A binder for this site had to solve a problem of mixed chemistry. The target, an ArpU family phage packaging/lysis transcriptional regulator from Enterococcaceae, offers a helical surface where aliphatic and aromatic side chains lie among arginines and glutamines. Covering the oily groups means also accommodating their charged and polar neighbours.

Target sequence: MKTKELLLEVDQIETKKKARLVLNQYRRWQRIAGRPAVDIKSPIITDMPKNDSVFNQVEKRVIERVNAEVERDKIIRALAALSLVNRQILYFTYCDIEKRSNLWIGNVIGFSDKNIEKLKSRALLEFAEAYQGGILVVLKK

Starting binder, 67 residues: QKSAPEILWDIFLAEIRIAVLKFRLKRLKEAGSKNSEKVIKEIKKKIKKEKKKKKELKKKYEEKRKQ

All structures and changes in binding described here were computed, not measured.

The starting binder lay against the site with its first helix, where every swap was made. Its Trp9, Phe12, Leu13 and Ile16 gathered around the target's Tyr91, while Val20 met the target's Phe92 and Phe23 reached the target's Asn107 and Val108. Each variant was compared with the template, meaning the best design up to that point.

## Glu15 to Gln

Swapping Glu15 to Gln left predicted binding essentially as it was. The glutamate had only grazed the target's Leu84, Arg87 and Gln88, and the glutamine grazed Leu84 and Arg87. Removing a charge probably mattered little because the side chain was so loosely engaged in this pose. The starting design remained the template.

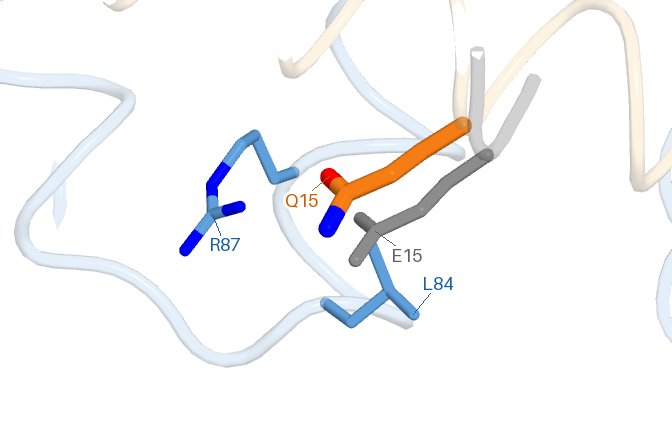
Glu15 to Gln beside the target's Leu84 and Arg87, with the old side chain gray, the new one orange and target residues blue. Throughout, dashed lines are the polar contacts of just the one model drawn; the text goes by what most predictions agree on, which may be fewer bonds.

## Ile16 to Phe

With Ile16 changed to Phe, the variant was predicted to be an equivalent binder. Isoleucine had rested on the target's Tyr91 and Phe92. The ring kept those partners and added Arg87 and Gln88, while the binder's Trp9 picked up the target's Cys95. Touching more of the target brought no clear benefit, and Ile16 stayed.

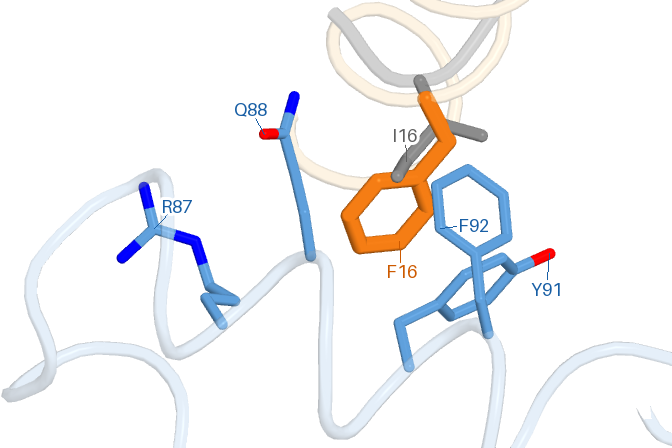
Ile16 to Phe, with the target's Arg87, Gln88, Tyr91 and Phe92.

## Trp9 to Arg

For Trp9 to Arg, the computed result was a gain over the template. Tryptophan had lain against the target's Ile76, Leu79 and Tyr91. Arginine kept only Ile76 of these, but formed a hydrogen bond to the target's Tyr26. Its hydrocarbon stem and polar tip plausibly suited a spot where oily and polar groups meet. This variant became the template.

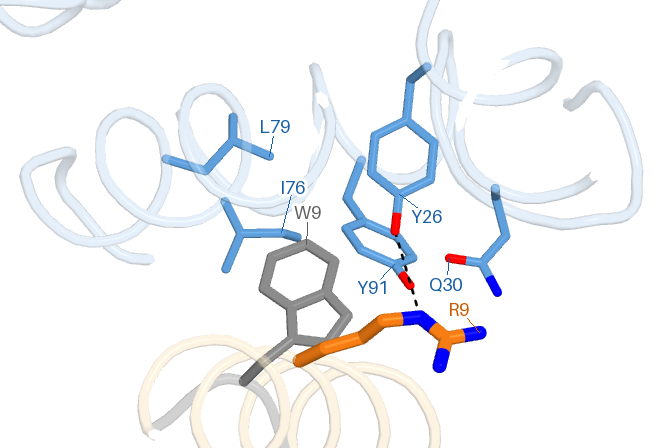
Trp9 to Arg, with the target's Tyr26, Gln30, Ile76, Leu79 and Tyr91.

## Phe12 to Ile

Changing Phe12 to Ile raised the predicted affinity by a large margin. In the template, the ring contacted the target's Ile76, Leu79, Ala80, Arg87 and Tyr91, and isoleucine retained all but Leu79. Elsewhere, the binder's Ile16 gained the target's Gln88 and Val20 gained Phe92, while Leu8 lost Ile76 and Glu15 lost a backbone hydrogen bond with Gln88.

These scattered changes suggest that the helix settled differently, although they do not single out a cause. Ile12 was carried forward with Arg9.

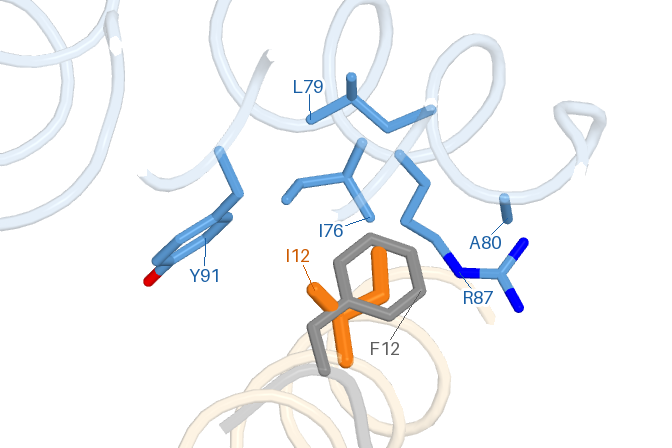
Phe12 to Ile, with the target's Ile76, Leu79, Ala80, Arg87 and Tyr91.

## Leu8 to Gly

Predicted affinity after swapping Leu8 to Gly was greatly reduced. Leucine had covered the target's Arg77 and Ala80, whereas glycine made no lasting contact, and the binder's Arg9 lost its hydrogen bond to Tyr26. Glycine both removes a packing surface and tends to loosen a helix, so either effect could have contributed. Leu8 was kept.

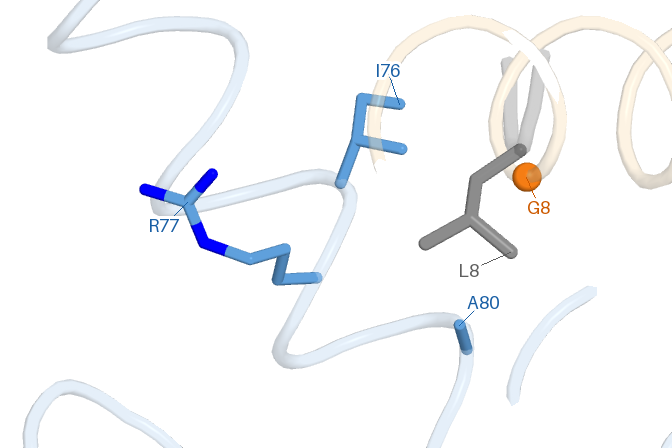
Leu8 to Gly, with the target's Ile76, Arg77 and Ala80.

## Leu13 to Phe

Set against the template, Leu13 to Phe came out far worse in the prediction. Both side chains leaned on the target's Tyr91, so the ring found no new partner, and the bond from the binder's Arg9 to Tyr26 disappeared. A broad, rigid group may have fitted poorly here. The swap was dropped.

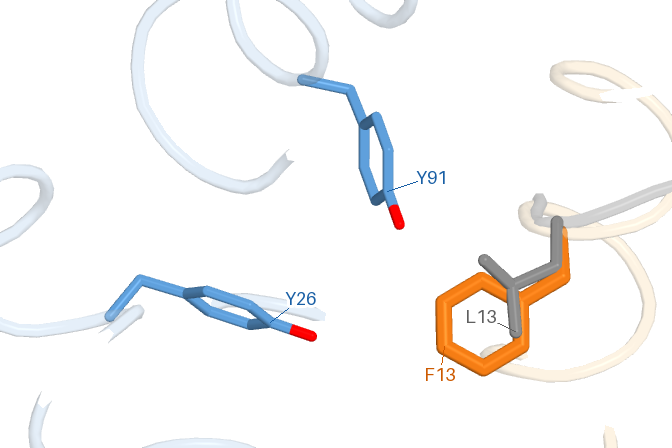
Leu13 to Phe, with the target's Tyr26 and Tyr91.

## Ala19 to Ser

The swap of Ala19 to Ser reduced predicted binding. Alanine had just brushed the target's Gln88 and Val108, while serine formed a hydrogen bond to Gln88. A new hydrogen bond must repay the cost of taking polar groups out of water, and this one perhaps did not. Serine also favors helices less than alanine, which stayed in the template.

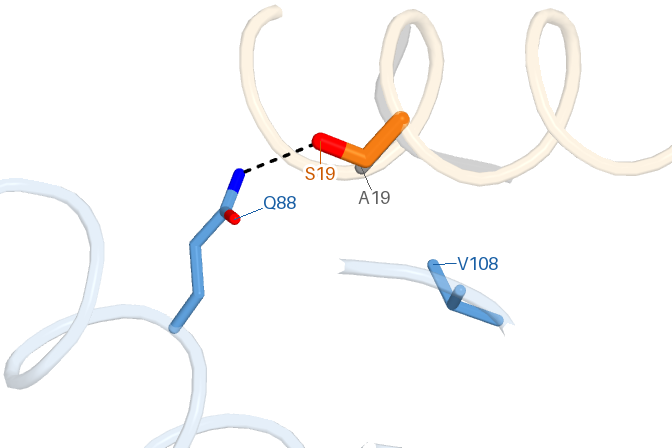
Ala19 to Ser, with the target's Gln88 and Val108.

## Ile16 to Ala

With Ile16 replaced by Ala, the design was predicted to be a better binder. Isoleucine had been touching the target's Gln88, Tyr91 and Phe92. Alanine still reached both rings, and the binder's Glu15 recovered its backbone hydrogen bond with Gln88. The methyl group may have let the helix sit more comfortably against the target. The new template carried Arg9, Ile12 and Ala16.

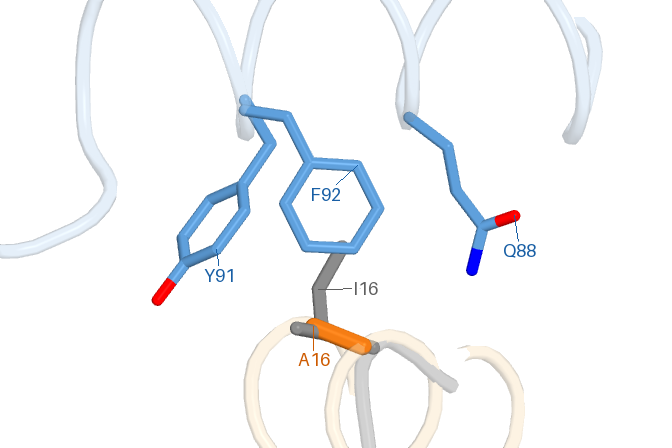
Ile16 to Ala, with the target's Gln88, Tyr91 and Phe92.

## Pro5 to Val

For Pro5 to Val, modelled binding was about level with the template. Proline had sat against the target's Asp73 and Arg77, and valine added Ile76. The binder's Arg9 lost its bond to Tyr26, so either the changes offset each other or neither mattered much. Pro5 was retained.

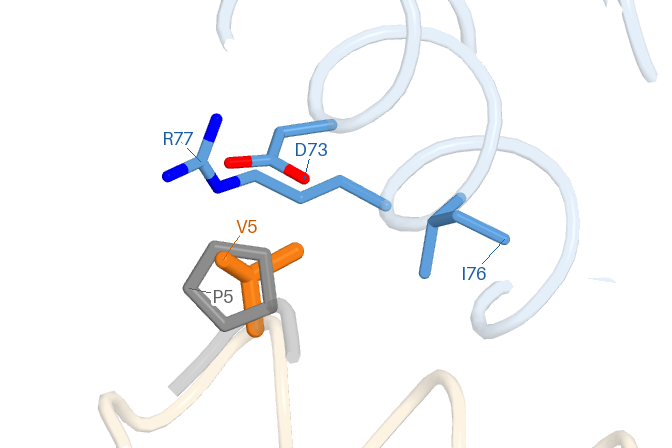
Pro5 to Val, with the target's Asp73, Ile76 and Arg77.

## Arg9 to Asp

Swapping Arg9 to Asp lowered the expected affinity sharply. In this template, arginine hydrogen-bonded to the target's Tyr26 and Gln30 and lay along Ile76 and Arg72, despite sharing the latter's charge. Aspartate made a salt bridge with Arg72 and kept Ile76, but gave up the bonds to Tyr26 and Gln30, and the binder's Leu13 came off Tyr91.

Reach and hydrogen bonding apparently counted for more here than pairing opposite charges. Arg9 stayed.

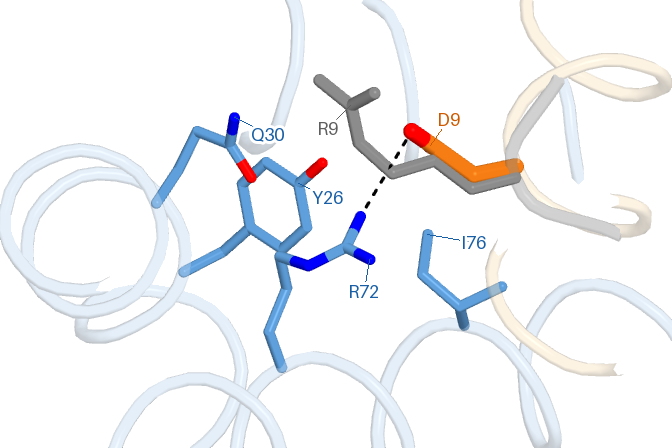
Arg9 to Asp, with the target's Tyr26, Gln30, Arg72 and Ile76.

## Glu30 to Lys

After the swap of Glu30 to Lys, predicted affinity was about unchanged. Neither side chain held any steady contact with the target, which probably explains why even a charge reversal was tolerated. The template kept Glu30.

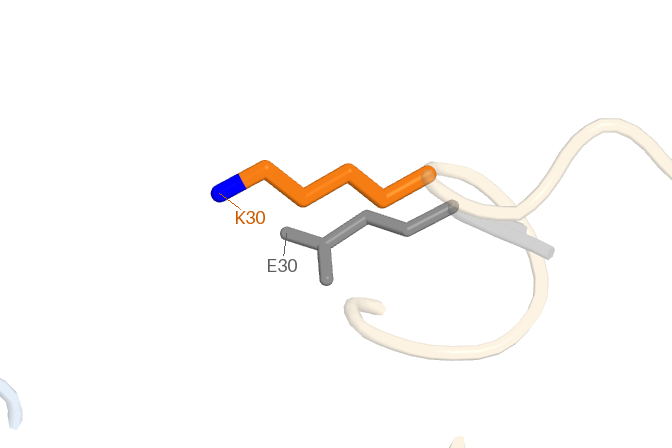
Glu30 to Lys, with no target residue near enough to be drawn.

## Ile12 to Phe

Ile12 to Phe, a return to the starting residue, came out roughly equal to the template in the prediction. Isoleucine contacted the target's Ile76, Arg87 and Tyr91, and the ring added Leu79 and Ala80. The binder's Leu8 regained Ile76, but Arg9 lost its bond to Tyr26 and Leu13 lost Tyr91.

The large advantage seen earlier for isoleucine therefore did not recur. Position 16, one helical turn away, had since become alanine, which may have made the ring easier to accommodate. Ile12 remained.

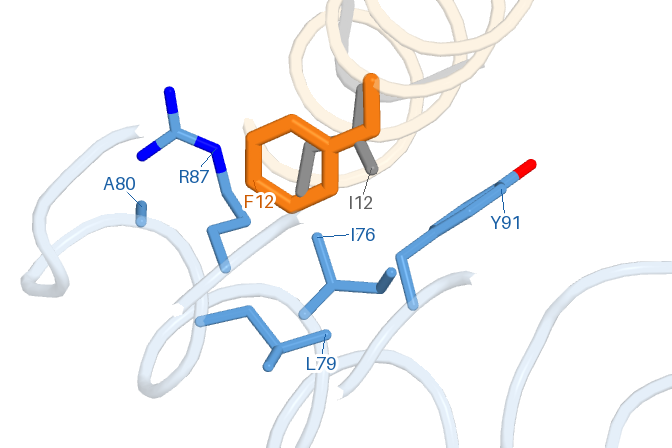
Ile12 to Phe, with the target's Ile76, Leu79, Ala80, Arg87 and Tyr91.

## Leu13 to Lys

Changing Leu13 to Lys made no real difference to predicted binding. Lysine lay on the target's Tyr91 as leucine had. Its flexible methylene chain could presumably supply the nonpolar contact while leaving the charge in water. The template was unchanged.

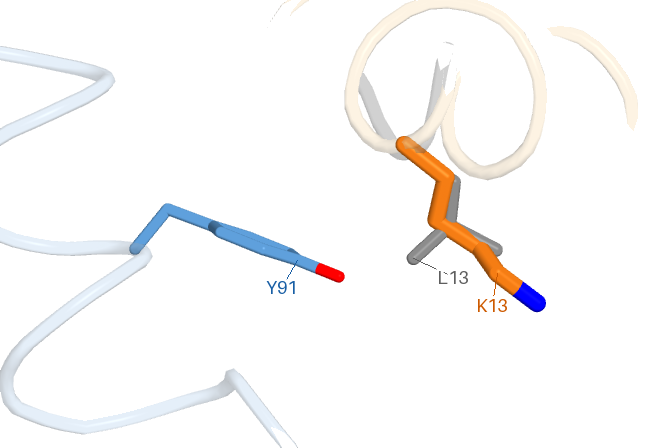
Leu13 to Lys, with the target's Tyr91.

## Glu15 to Arg

With Glu15 swapped to Arg, the variant was predicted to be a far poorer binder. By now the glutamate rested on the target's Leu84, formed a salt bridge with Arg87 and shared a backbone hydrogen bond with Gln88. The variant could not be placed reliably on the target, so its contacts are unknown.

Repulsion from Arg87 is a reasonable inference. The glutamine tolerated earlier was neutral and had been tested when this position was scarcely engaged. Glu15 was kept.

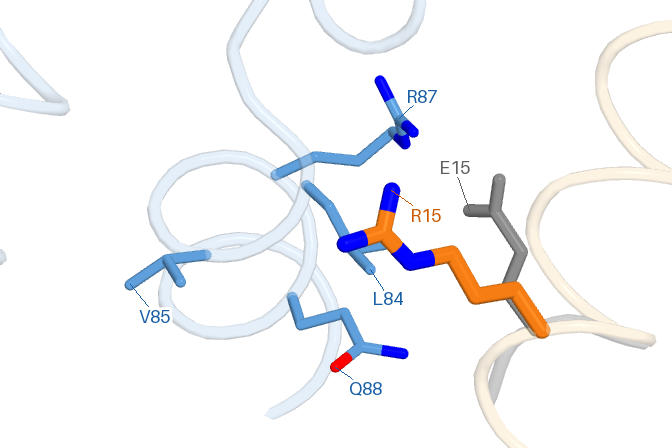
Glu15 to Arg, laid onto the template's pose, with the target's Leu84, Val85, Arg87 and Gln88.

## Ala19 to His

For Ala19 to His, the computed result was a large loss. Alanine had lightly touched the target's Gln88, Phe92 and Val108, while histidine pressed on Leu84 and Gln88. The backbone hydrogen bond between the binder's Glu15 and Gln88 gave way to ones involving Ile12 and Ala16, and Arg9 lost its packing on the target's Arg72.

Together with the serine result, this suggests that the position suited a small nonpolar group. Ala19 stayed.

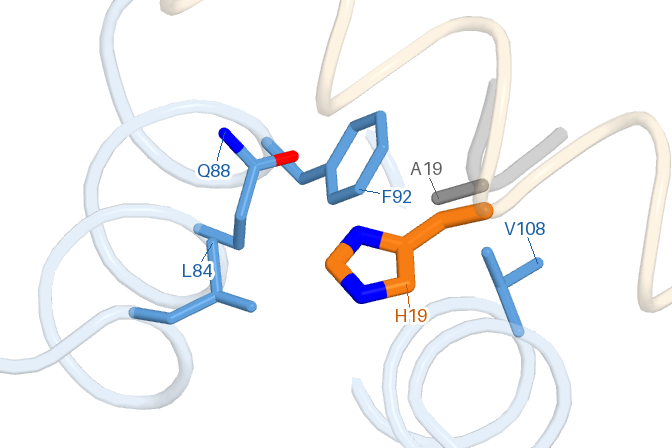
Ala19 to His, with the target's Leu84, Gln88, Phe92 and Val108.

## Ala16 to Leu

Replacing Ala16 with Leu lowered the modelled affinity greatly. Leucine added the target's Gln88 to the existing contacts with Tyr91 and Phe92, but the binder's Arg9 slipped off Arg72 and Ile12 off Ile76. Extra bulk may have disturbed the seating of the helix. That reading fits alanine's gain over isoleucine, although the earlier tie between isoleucine and phenylalanine showed that the cost did not simply grow with size. Ala16 was retained.

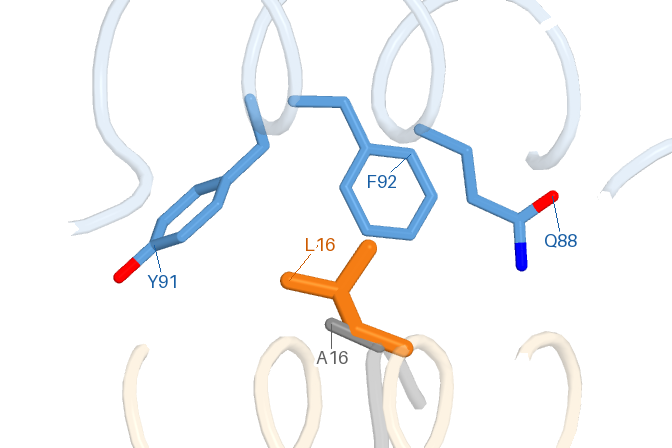
Ala16 to Leu, with the target's Gln88, Tyr91 and Phe92.

## Leu13 to Arg

Expected affinity after swapping Leu13 to Arg was reduced. Arginine contacted the target's Tyr91 just as leucine did, so the contacts do not explain the loss. Because lysine had been tolerated, positive charge alone is an unlikely cause. Arginine does share a broad, flat end with the unfavorable phenylalanine. Leu13 stayed.

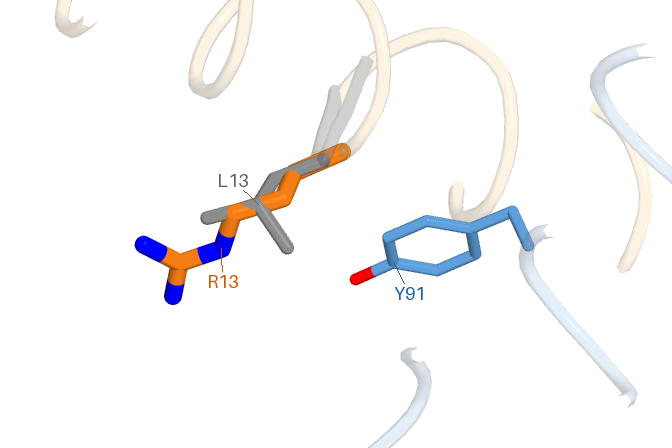
Leu13 to Arg, with the target's Tyr91.

## Glu6 to Trp

Compared with the template, Glu6 to Trp was predicted to bind worse. Glutamate had skimmed the target's Arg72, whereas tryptophan found no stable partner, and the binder's Arg9 lost its bond to Tyr26. The swap may have traded a weak electrostatic attraction for an exposed oily ring. It was not kept.

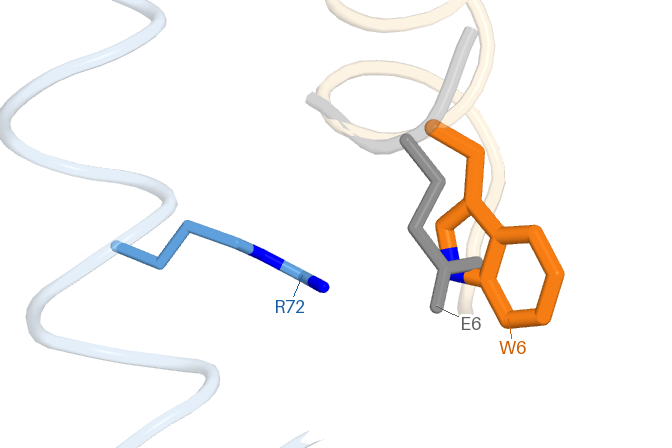
Glu6 to Trp, with the target's Arg72.

## What the target wants

The best design carried Trp9 to Arg, Phe12 to Ile and Ile16 to Ala. It was predicted to bind far better than the starting design, with a confidently modelled interface.

Final sequence: QKSAPEILRDIILAEARIAVLKFRLKRLKEAGSKNSEKVIKEIKKKIKKEKKKKKELKKKYEEKRKQ

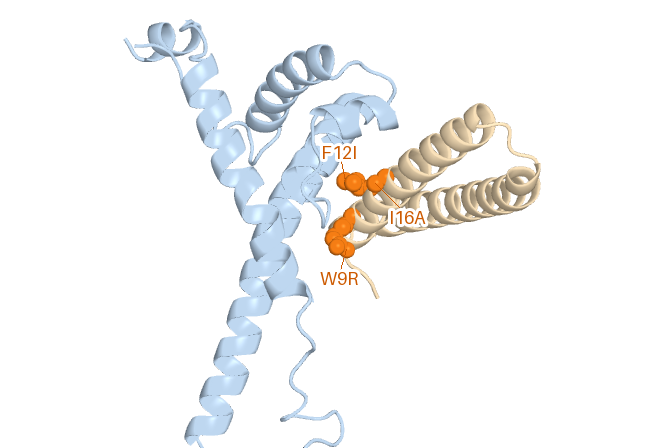
The final complex, with the target pale blue, the binder pale orange and the side chains that differ from the start as orange spheres.

The predictions favored a helix with a compact nonpolar middle, flanked by well-placed polar groups. At binder position 9, they favored arginine, long enough to lie on the target's Ile76 and hydrogen-bond to Tyr26 and Gln30. At position 15, glutamate complemented the target's Arg87.

Around the target's Tyr91 and Phe92, they favored alanine at binder position 16 and a hydrophobic residue at 12, where isoleucine did well with either neighbour at 16 and phenylalanine matched it only alongside Ala16. Position 13 accepted leucine or lysine. Leu8 supplied packing on the target's Ala80, and position 19 did best as alanine. The binder's Val20, on the target's Phe92 and Trp104, and Phe23, on Asn107 and Val108, completed the interface but were never varied.

The predictions argued against glycine at binder position 8, aspartate at 9, broad-ended side chains at 13, arginine at 15, bulk at 16, polar replacements at 19 and tryptophan at 6. An added contact, hydrogen bond or salt bridge was not enough by itself, and each swap had to be judged by its effect on the rest of the helix.